# Antibody side chains at the surface of acylphosphatase

A tryptophan sits among arginines on a helix of the target, a bacterial acylphosphatase, offering a broad aromatic surface in charged surroundings. The binder is an antibody Fv, numbered sequentially along each chain. All structures and binding outcomes here come from computation rather than measurement.

Target sequence: MALGTRNYNVSGQVQGVGYRWFVMRRAHALGIVGWVRNRRDGTVEVWAEGEETVLDELEKELREGPPGASVRELHGGSVNSSGTHTDFIVRY

Starting design: VH: QITLKESGPTLVKPTQTLTLTCTVSGFSVTDFTVHWIRQPPGKALEWLGVIEPNDDKYYNAAFMSRLTITKDNSKNQVVLTMNNMDPVDTATYYCARRLDYYRSLLYWGQGTLVTVSS VL: DIQMTQSPSSLSASVGDRVTITCKASQDIENLVAWYQQKPGKAPKLLIYDASTRATGVPDRFSGSGYGTDFTFTISSLQPEDIATYFCQQSFTDVYTFGQGTKLEIK

This is the structural model for those sequences.
Amino acid sequence: MALGTRNYNVSGQVQGVGYRWFVMRRAHALGIVGWVRNRRDGTVEVWAEGEETVLDELEKELREGPPGASVRELHGGSVNSSGTHTDFIVRY
Amino acid sequence: QITLKESGPTLVKPTQTLTLTCTVSGFSVTDFTVHWIRQPPGKALEWLGVIEPNDDKYYNAAFMSRLTITKDNSKNQVVLTMNNMDPVDTATYYCARRLDYYRSLLYWGQGTLVTVSS
Amino acid sequence: DIQMTQSPSSLSASVGDRVTITCKASQDIENLVAWYQQKPGKAPKLLIYDASTRATGVPDRFSGSGYGTDFTFTISSLQPEDIATYFCQQSFTDVYTFGQGTKLEIK
């Protein structure tokens, strides 16, 4: 079992369409901790910590997005973790 | 205990601007969204809009051309402004807050009736 | 904006009856539906969220189900105090939408 941390930036029609809450619900179901937020440039940023195989699963879901969202690109990947998160939240 | 309370004028003339204030207690507008909802007498609930802690806003498309939601973090207040009022805008106006971990609206103000009439 | 089509618009039933109200969403909203009860002169009260989860203190006779576009709210055995108007509401996107409401009366 390998633990990892990912930082993603998601572009497309991803703000105002429920994308942040979609991410939070998926992270909760997968046991992933971290956060998701809207960026001022219209993208959505995701910080996710968990087991590497569930992080791979989250990444697949981020590329698909919820109904009504349109994901153009997903940038980012593995980063070094602080290890301080205990829940997954929408950050403002 | 979490409370929300709407205040402002109860009578507005057609074409005037409505300004309502939602004063909240038991939480901070820097931590939770605040929603506005209205209900014409005997009619359905109409969601108007929401303001987020970072000042992002989302509006019902039917109202967005004349609706503005703002907040004053230091006073823990959220303000609804609606331009060009018409008699069909006569309604009870509510502010509301979601559950701690879910998007559904658990906490509601008592509502304030605004009548738009000559 | 997502449309929530609620039916019926009004309903008359006897105490003890099973009551069913439906909502249809104009797009897939997963399970992000809430049901509210509103009595005259009062603010709405949250009964069900996430399609099937009862809010704290809500009696077991109230239930909900559905996923995707079709949602059902049920009162298993109607009580006199359940006279109210009931609303469904989606919170799937950042723009919320209510159904038109169902006025429930006792025969």
């Amino acid at each position: 079992m390998a633990l990892g941390t990912r930082n993603y930036n998601v572009s497309g029609q991803v703000q105002g369409v429920g994308y942040r809450w979609f991410v939070m619900r998926r992270a909760h179901a997968l046991g992933i901790v971290g956060w998701v937020r809207n960026r001022r440039d219209g993208t959505v940023e995701v910080w996710a910590e968990g087991e590497e195989t569930v992080l791979d699963e989250l990444e697949k879901e981020l590329r698909e997005g919820p109904p009504g969202a349109s994901v153009r690109e997903l940038h980012g990947g593995s980063v070094n973790s602080s290890g301080t998160h205990t829940d997954f939240i929408v950050r403002y | 205990q979490i409370t929300l309370k709407e205040s402002g004028p109860t009578l507005v003339k057609p074409t005037q601007t409505l300004t309502l204030t939602c004063t909240v207690s038991g939480f901070s507008v820097t931590d939770f969204t605040v929603h506005w909802i209205r209900q014409p007498p005997g009619k359905a609930l109409e969601w108007l809009g929401v303001i987020e802690p970072n000042d992002d806003k989302y509006y019902n498309a039917a109202f967005m051309s004349r609706l503005t939601i703002t907040k004053d973090n230091s006073k823990n207040q959220v303000v609804l402004t609606m331009n060009n009022m018409d008699p069909v805008d006569t309604a009870t106006y509510y502010c509301a807050r979601r559950l701690d971990y879910y998007r559904s609206l658990l906490y509601w103000g008592q509502g304030t009736l605004v009548t738009v009439s000559s | 904006d997502i449309q929530m089509t609620q039916s019926p618009s009004s309903l008359s039933a006897s105490v003890g009856d099973r009551v069913t109200i439906t909502c249809k969403a104009s797009q897939d909203i997963e399970n992000l539906v809430a049901w509210y009860q509103q009595k005259p002169g009062k603010a709405p009260k949250l009964l069900i969220y996430d399609a099937s989860t009862r809010a704290t203190g809500v009696p077991d006779r109230f239930s909900g189900s559905g996923y995707g576009t079709d949602f059902t709210f049920t009162i298993s055995s109607l009580q006199p105090e359940d006279i109210a108007t009931y609303f469904c509401q989606q919170s799937f996107t950042d723009v919320y939408t209510f159904g038109q409401g169902t006025k429930l009366e006792i025969k």

## The light-chain loops near target Arg25 and Pro67

Q: Does changing light-chain asparagine 31 to glutamate give the target a stronger partner than the starting design?

A: No, the predicted partner is equivalent. In CDR-L1, Asn31 hydrogen-bonds to target Arg25, whereas glutamate only grazes it. Opposite charges alone do not guarantee a salt bridge. The starting design remains the running best.

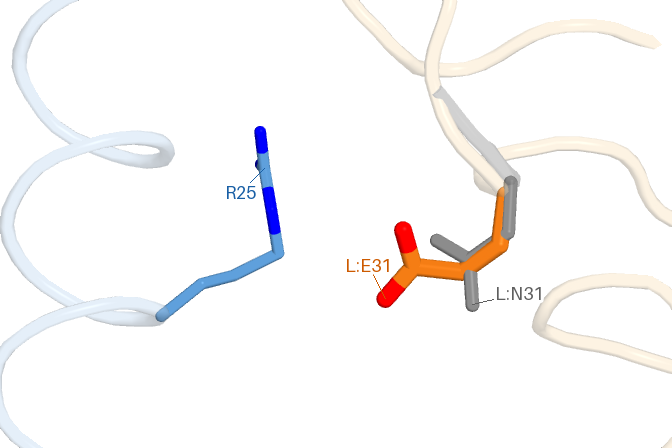
Light-chain asparagine 31 to glutamate beside target Arg25, with the old side chain gray, the new one orange and target residues blue. Dashes in these pictures mark polar contacts in a single prediction; the discussion ignores those that don't recur across predictions.

Q: Compare the light-chain aspartate 28 to asparagine variant with the running best: which binds more tightly?

A: Neither; they look equivalent in the model. Both side chains rest against target Pro67, suggesting that this CDR-L1 contact needs no charge. Aspartate stays.

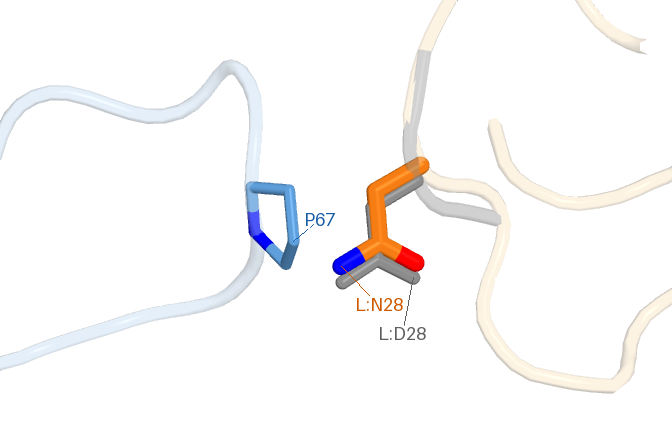
Light-chain aspartate 28 to asparagine, with target Pro67.

Q: Is it correct to say that changing light-chain leucine 32 to valine outperforms the running best?

A: Correct; it is predicted to bind better and becomes the running best. Both CDR-L1 residues lie against target Arg25, while light-chain Asp94 loses a hydrogen bond to the backbone of target Val17. The shorter valine may fit more comfortably, but the contacts do not explain the gain.

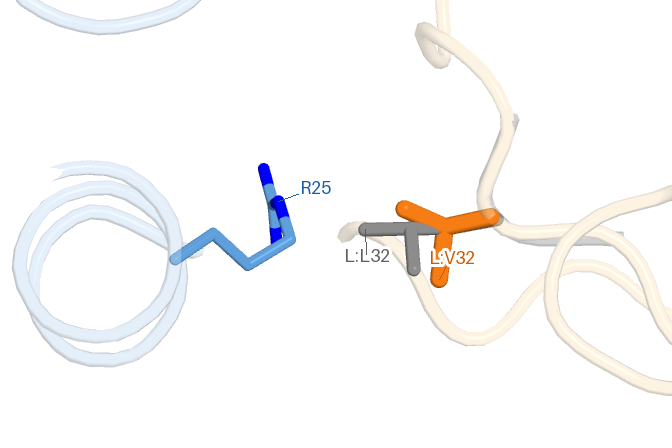
Light-chain leucine 32 to valine, with target Arg25.

Q: Does changing light-chain phenylalanine 92 to valine together with light-chain threonine 93 to serine improve binding?

A: No; predicted binding is neither better nor worse. In CDR-L3, valine gives up the ring's packing against target Pro66 and Pro67 and only brushes Val17 and Gly18. Serine trades contact with target Val17 for a hydrogen bond to the Gly16 backbone, and light-chain Asp94 regains its bond to target Val17. Neither change is kept.

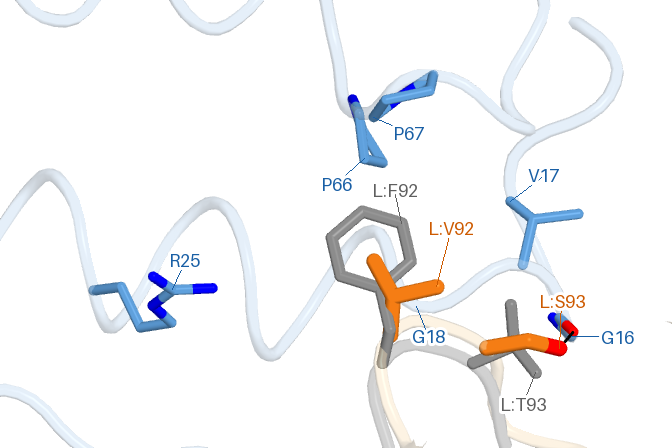
Light-chain phenylalanine 92 to valine and threonine 93 to serine, with target Gly16, Val17, Gly18, Arg25, Pro66 and Pro67.

Q: Could you check whether changing light-chain valine 32 to alanine gives the target a stronger partner?

A: It gives a weaker one in the prediction, so valine stays. Alanine has no stable contact with target Arg25 or any other target residue. Contacts shift elsewhere too: heavy-chain Arg98 leaves target Trp21, for example, while heavy-chain Tyr101 reaches target Ile89. Since valine beats both leucine and alanine, this position seems to prefer an intermediate size.

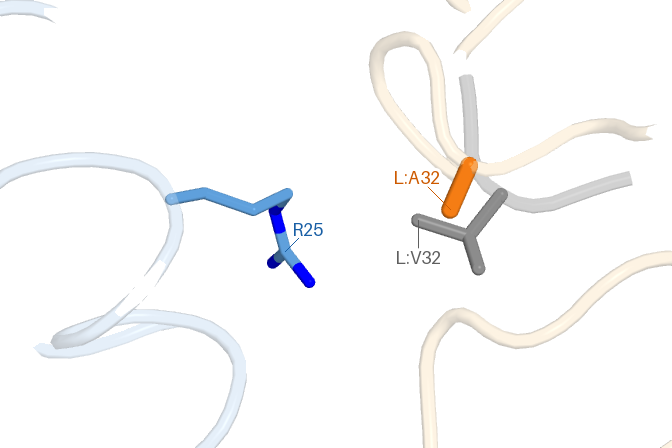
Light-chain valine 32 to alanine, with target Arg25.

Q: Which binds more tightly, the light-chain phenylalanine 92 to tyrosine variant or the running best?

A: The running best does, by prediction, and is retained. Tyrosine keeps the packing against target Pro66 and Pro67 and adds Arg25, so the contacts offer no clear reason for the decline.

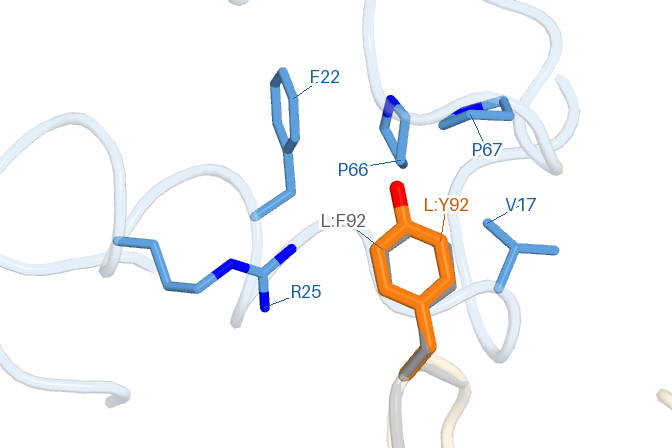
Light-chain phenylalanine 92 to tyrosine, with target Val17, Phe22, Arg25, Pro66 and Pro67.

Q: Is it correct that light-chain phenylalanine 92 to valine, alone, outperforms the running best?

A: Incorrect; computed performance is on par. Valine again leaves target Pro66 and Pro67 and merely skims Val17 and Gly18. The aromatic ring appears dispensable here, though phenylalanine stays.

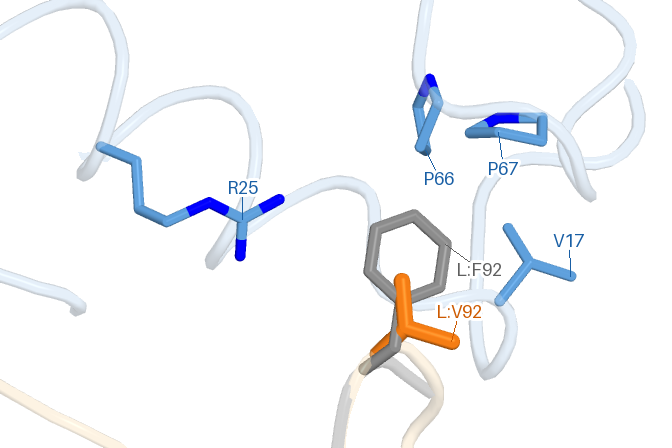
Light-chain phenylalanine 92 to valine, with target Val17, Arg25, Pro66 and Pro67.

## Around target Trp21 and the C-terminal segment

Q: Does changing heavy-chain arginine 103 to proline represent an improvement in binding?

A: Yes, a predicted improvement, and it is carried forward. Both CDR-H3 residues sit against target Trp21, and light-chain Asp94 recovers its hydrogen bond to the target Val17 backbone. Proline may help by stiffening the loop, or by removing a positive charge near an arginine-rich helix.

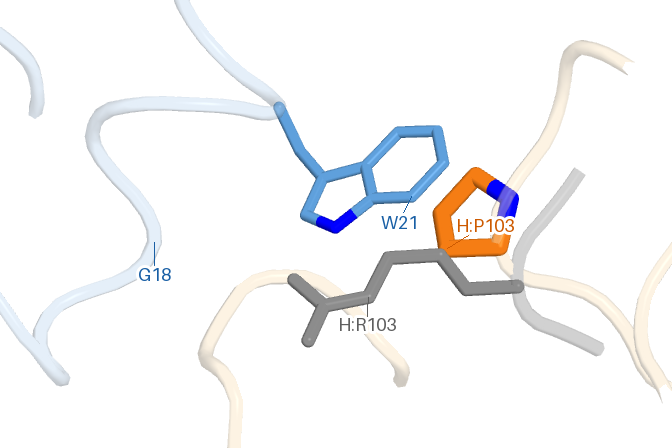
Heavy-chain arginine 103 to proline, with target Gly18 and Trp21.

Q: Do heavy-chain threonine 33 to proline and light-chain asparagine 31 to glutamate together give the target a stronger partner?

A: Yes, a stronger one in the model, and both join the running best. In CDR-H1, proline lies against target Tyr92 as threonine does, and heavy-chain Arg98 gains a hydrogen bond to that tyrosine. Light-chain position 31 only grazes target Arg25 either way. The glutamate's earlier neutral result hints that proline matters more, but this step does not separate them.

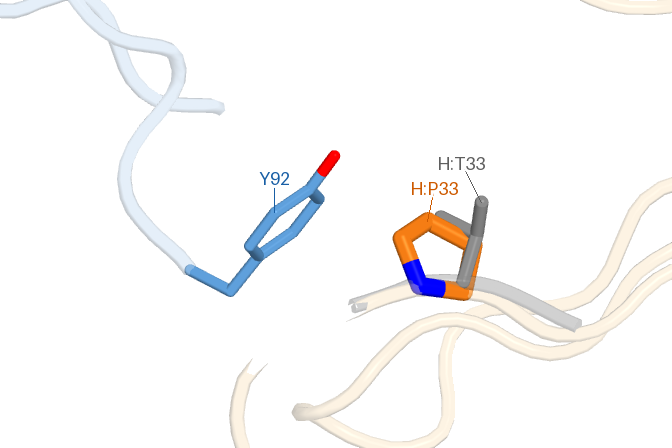
Heavy-chain threonine 33 to proline, with target Tyr92.

Q: Compare the heavy-chain tyrosine 101 to arginine variant with the running best: which binds more tightly?

A: Neither; their predictions look equivalent. The CDR-H3 tyrosine hydrogen-bonds to target Asp87 and leans on both Asp87 and Ile89. Arginine instead forms a salt bridge with target Asp87 and meets target His28 through packing and a hydrogen bond. One set of interactions plausibly offsets the other, and tyrosine stays.

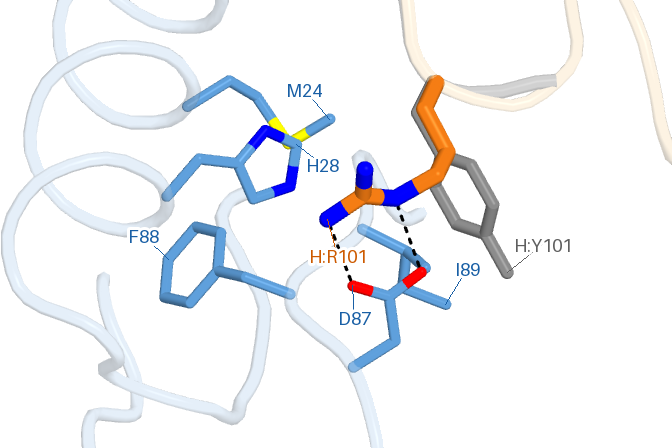
Heavy-chain tyrosine 101 to arginine, with target Met24, His28, Asp87, Phe88 and Ile89.

## The target helix and its neighboring loops

Q: Is it correct to say that changing light-chain aspartate 28 to alanine outperforms the running best?

A: Incorrect; predicted performance is on par. Alanine loses the contact with target Pro67 and finds no lasting replacement, which suggests that this contact contributes little. Aspartate is retained.

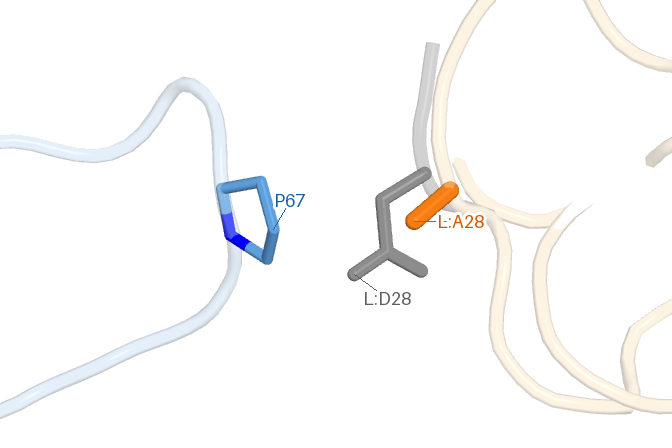
Light-chain aspartate 28 to alanine, with target Pro67.

Q: Does changing heavy-chain proline 103 to tyrosine along with light-chain threonine 93 to leucine improve binding?

A: No, it is a large predicted regression, and both are dropped. Tyrosine keeps target Trp21 and extends to Met24 and Arg25. Leucine replaces threonine's packing against target Val17 with faint contact at Val17 and Gly18, and heavy-chain Asn54 parts from target Tyr92. Added bulk or lost loop rigidity could be responsible, but neither change is tested alone.

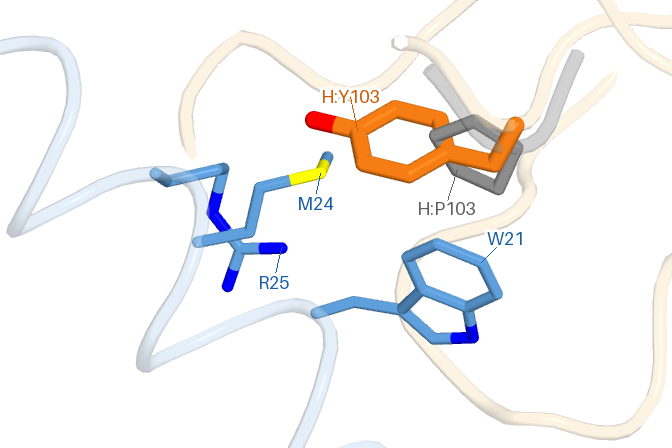
Heavy-chain proline 103 to tyrosine, with target Trp21, Met24 and Arg25.

Q: Could you check whether changing heavy-chain tyrosine 102 to lysine makes a stronger partner?

A: It makes an equivalent one, by computation. This CDR-H3 tyrosine hardly reaches target Trp21, and lysine only brushes target Trp21 and His28. With so little contact, there is probably little to gain or lose. Tyrosine stays.

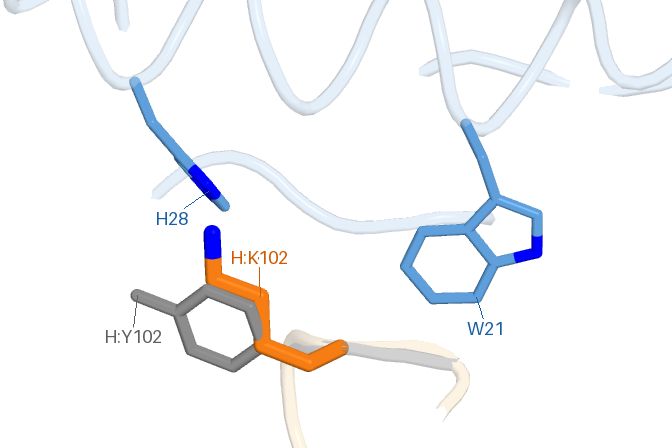
Heavy-chain tyrosine 102 to lysine, with target Trp21 and His28.

Q: With light-chain phenylalanine 92 to tyrosine made in the current running best, which version binds more tightly?

A: Neither; they look equivalent in the model, so phenylalanine stays. Both rings lie against target Arg25, Pro66 and Pro67. The same change is unfavorable in an earlier step, so the hydroxyl's cost apparently depends on the rest of the design.

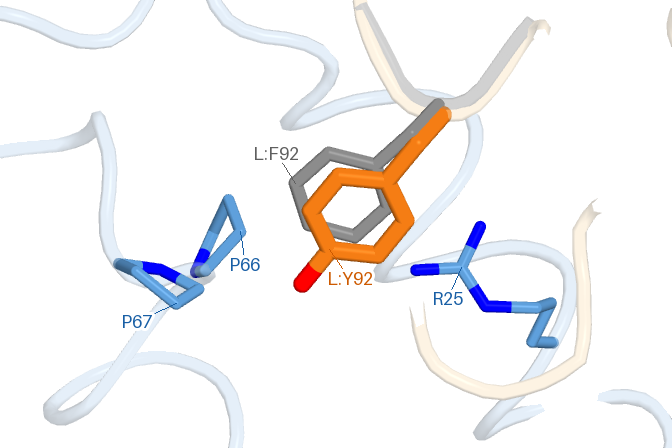
Light-chain phenylalanine 92 to tyrosine, with target Arg25, Pro66 and Pro67.

Q: Is it correct that changing light-chain phenylalanine 92 to leucine outperforms the running best?

A: Incorrect; expected binding is on par. Leucine holds target Pro67 but releases Arg25 and Pro66. Meanwhile, heavy-chain Tyr101 reaches target Met24 and light-chain Glu30 reaches target Pro67, perhaps compensating. The change is not kept.

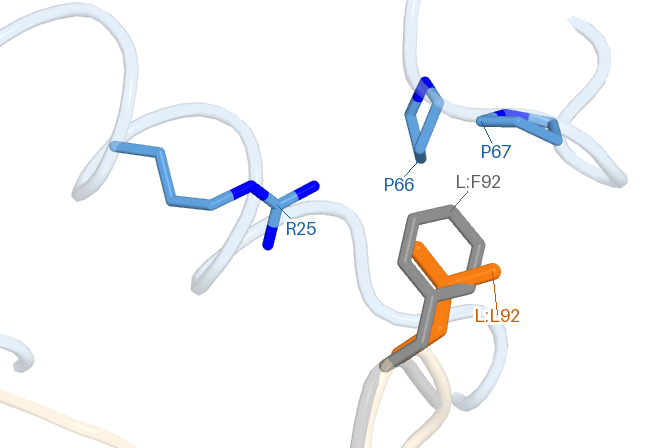
Light-chain phenylalanine 92 to leucine, with target Arg25, Pro66 and Pro67.

Q: Does changing light-chain aspartate 28 to glutamate represent an improvement?

A: No; modelled binding is neither better nor worse. The longer acid still rests on target Pro67, consistent with a position largely indifferent to length and charge. Aspartate remains.

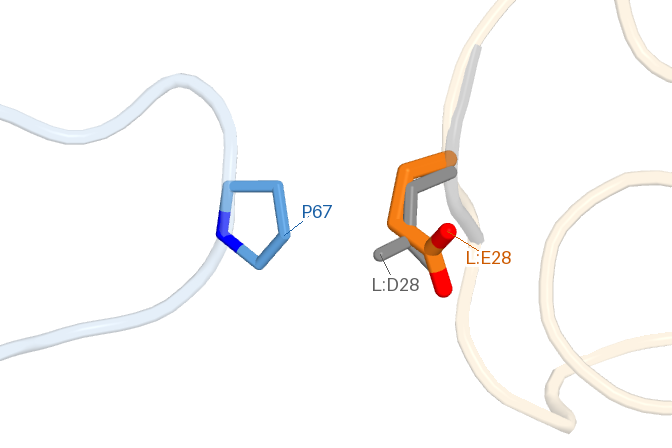
Light-chain aspartate 28 to glutamate, with target Pro67.

Q: Do heavy-chain arginine 98 to histidine and light-chain phenylalanine 92 to tyrosine together give the target a stronger partner?

A: No, a weaker one is predicted, and neither is kept. In CDR-H3, histidine preserves the packing against target Trp21 and the hydrogen bond to target Tyr92, and the light-chain ring keeps its contacts too. However, heavy-chain Tyr101 loses its hold on target Asp87 and heavy-chain Asn54 leaves target Tyr92, although heavy-chain Asp56 gains a hydrogen bond to target Asn38. The light-chain change alone is neutral in this background, which implicates histidine or the combination.

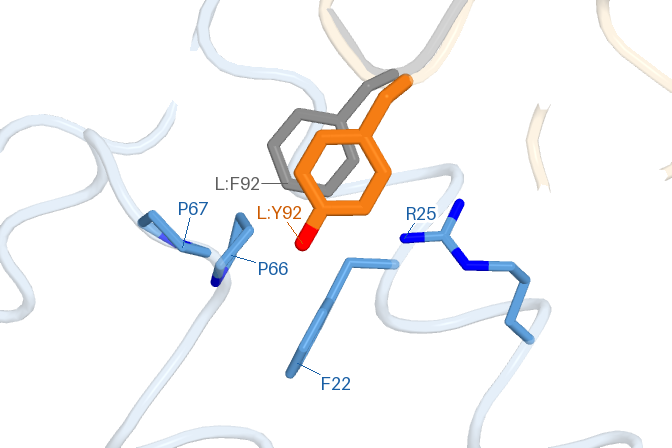
Light-chain phenylalanine 92 to tyrosine, with target Phe22, Arg25, Pro66 and Pro67.

## The whole interface

The best design carries heavy-chain threonine 33 to proline and arginine 103 to proline, plus light-chain asparagine 31 to glutamate and leucine 32 to valine. It is predicted to bind far better than the start, with a confidently modelled interface.

Final design: VH: QITLKESGPTLVKPTQTLTLTCTVSGFSVTDFPVHWIRQPPGKALEWLGVIEPNDDKYYNAAFMSRLTITKDNSKNQVVLTMNNMDPVDTATYYCARRLDYYPSLLYWGQGTLVTVSS VL: DIQMTQSPSSLSASVGDRVTITCKASQDIEEVVAWYQQKPGKAPKLLIYDASTRATGVPDRFSGSGYGTDFTFTISSLQPEDIATYFCQQSFTDVYTFGQGTKLEIK

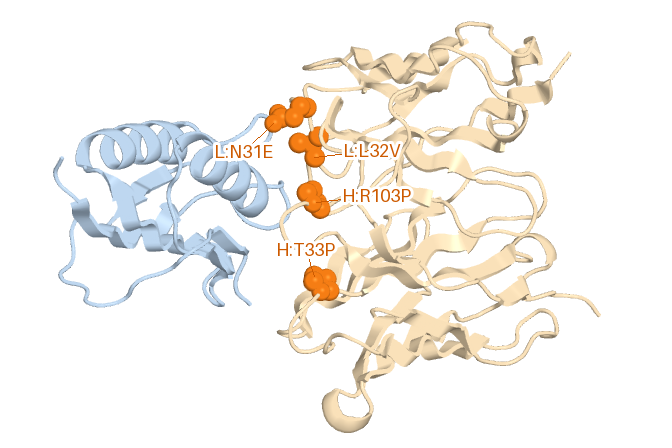
The final complex, with the target pale blue, the binder pale orange and side chains that differ from the start as orange spheres.

On the heavy chain, the predictions favor compact Pro103 over arginine against target Trp21. Heavy-chain Pro33, Glu52, Pro53 and Asn54 surround target Tyr92, and heavy-chain Arg98 touches both of these target aromatics. Heavy-chain position 101 can engage target Asp87 with either tyrosine or arginine.

The favored design also meets the target's arginines with acids: heavy-chain Glu52 and light-chain Asp94 pair with target Arg20, and light-chain Glu30 with target Arg25 and Arg26. Light-chain Asp94 also hydrogen-bonds to the target backbone at Val17 and Gly18, and heavy-chain Tyr58 to target Asn38. No step varies these binder residues, so their importance is inferred from structure.

On the light chain, the predictions favor a medium-sized nonpolar residue, valine, at position 32. Position 28 is permissive, and position 92 accepts phenylalanine, leucine or valine. They argue against alanine or leucine at light-chain 32, and against tyrosine at light-chain 92, which is neutral at best and unfavorable when combined with heavy-chain His98. Above all, they disfavor pairing heavy-chain Tyr103 with light-chain Leu93.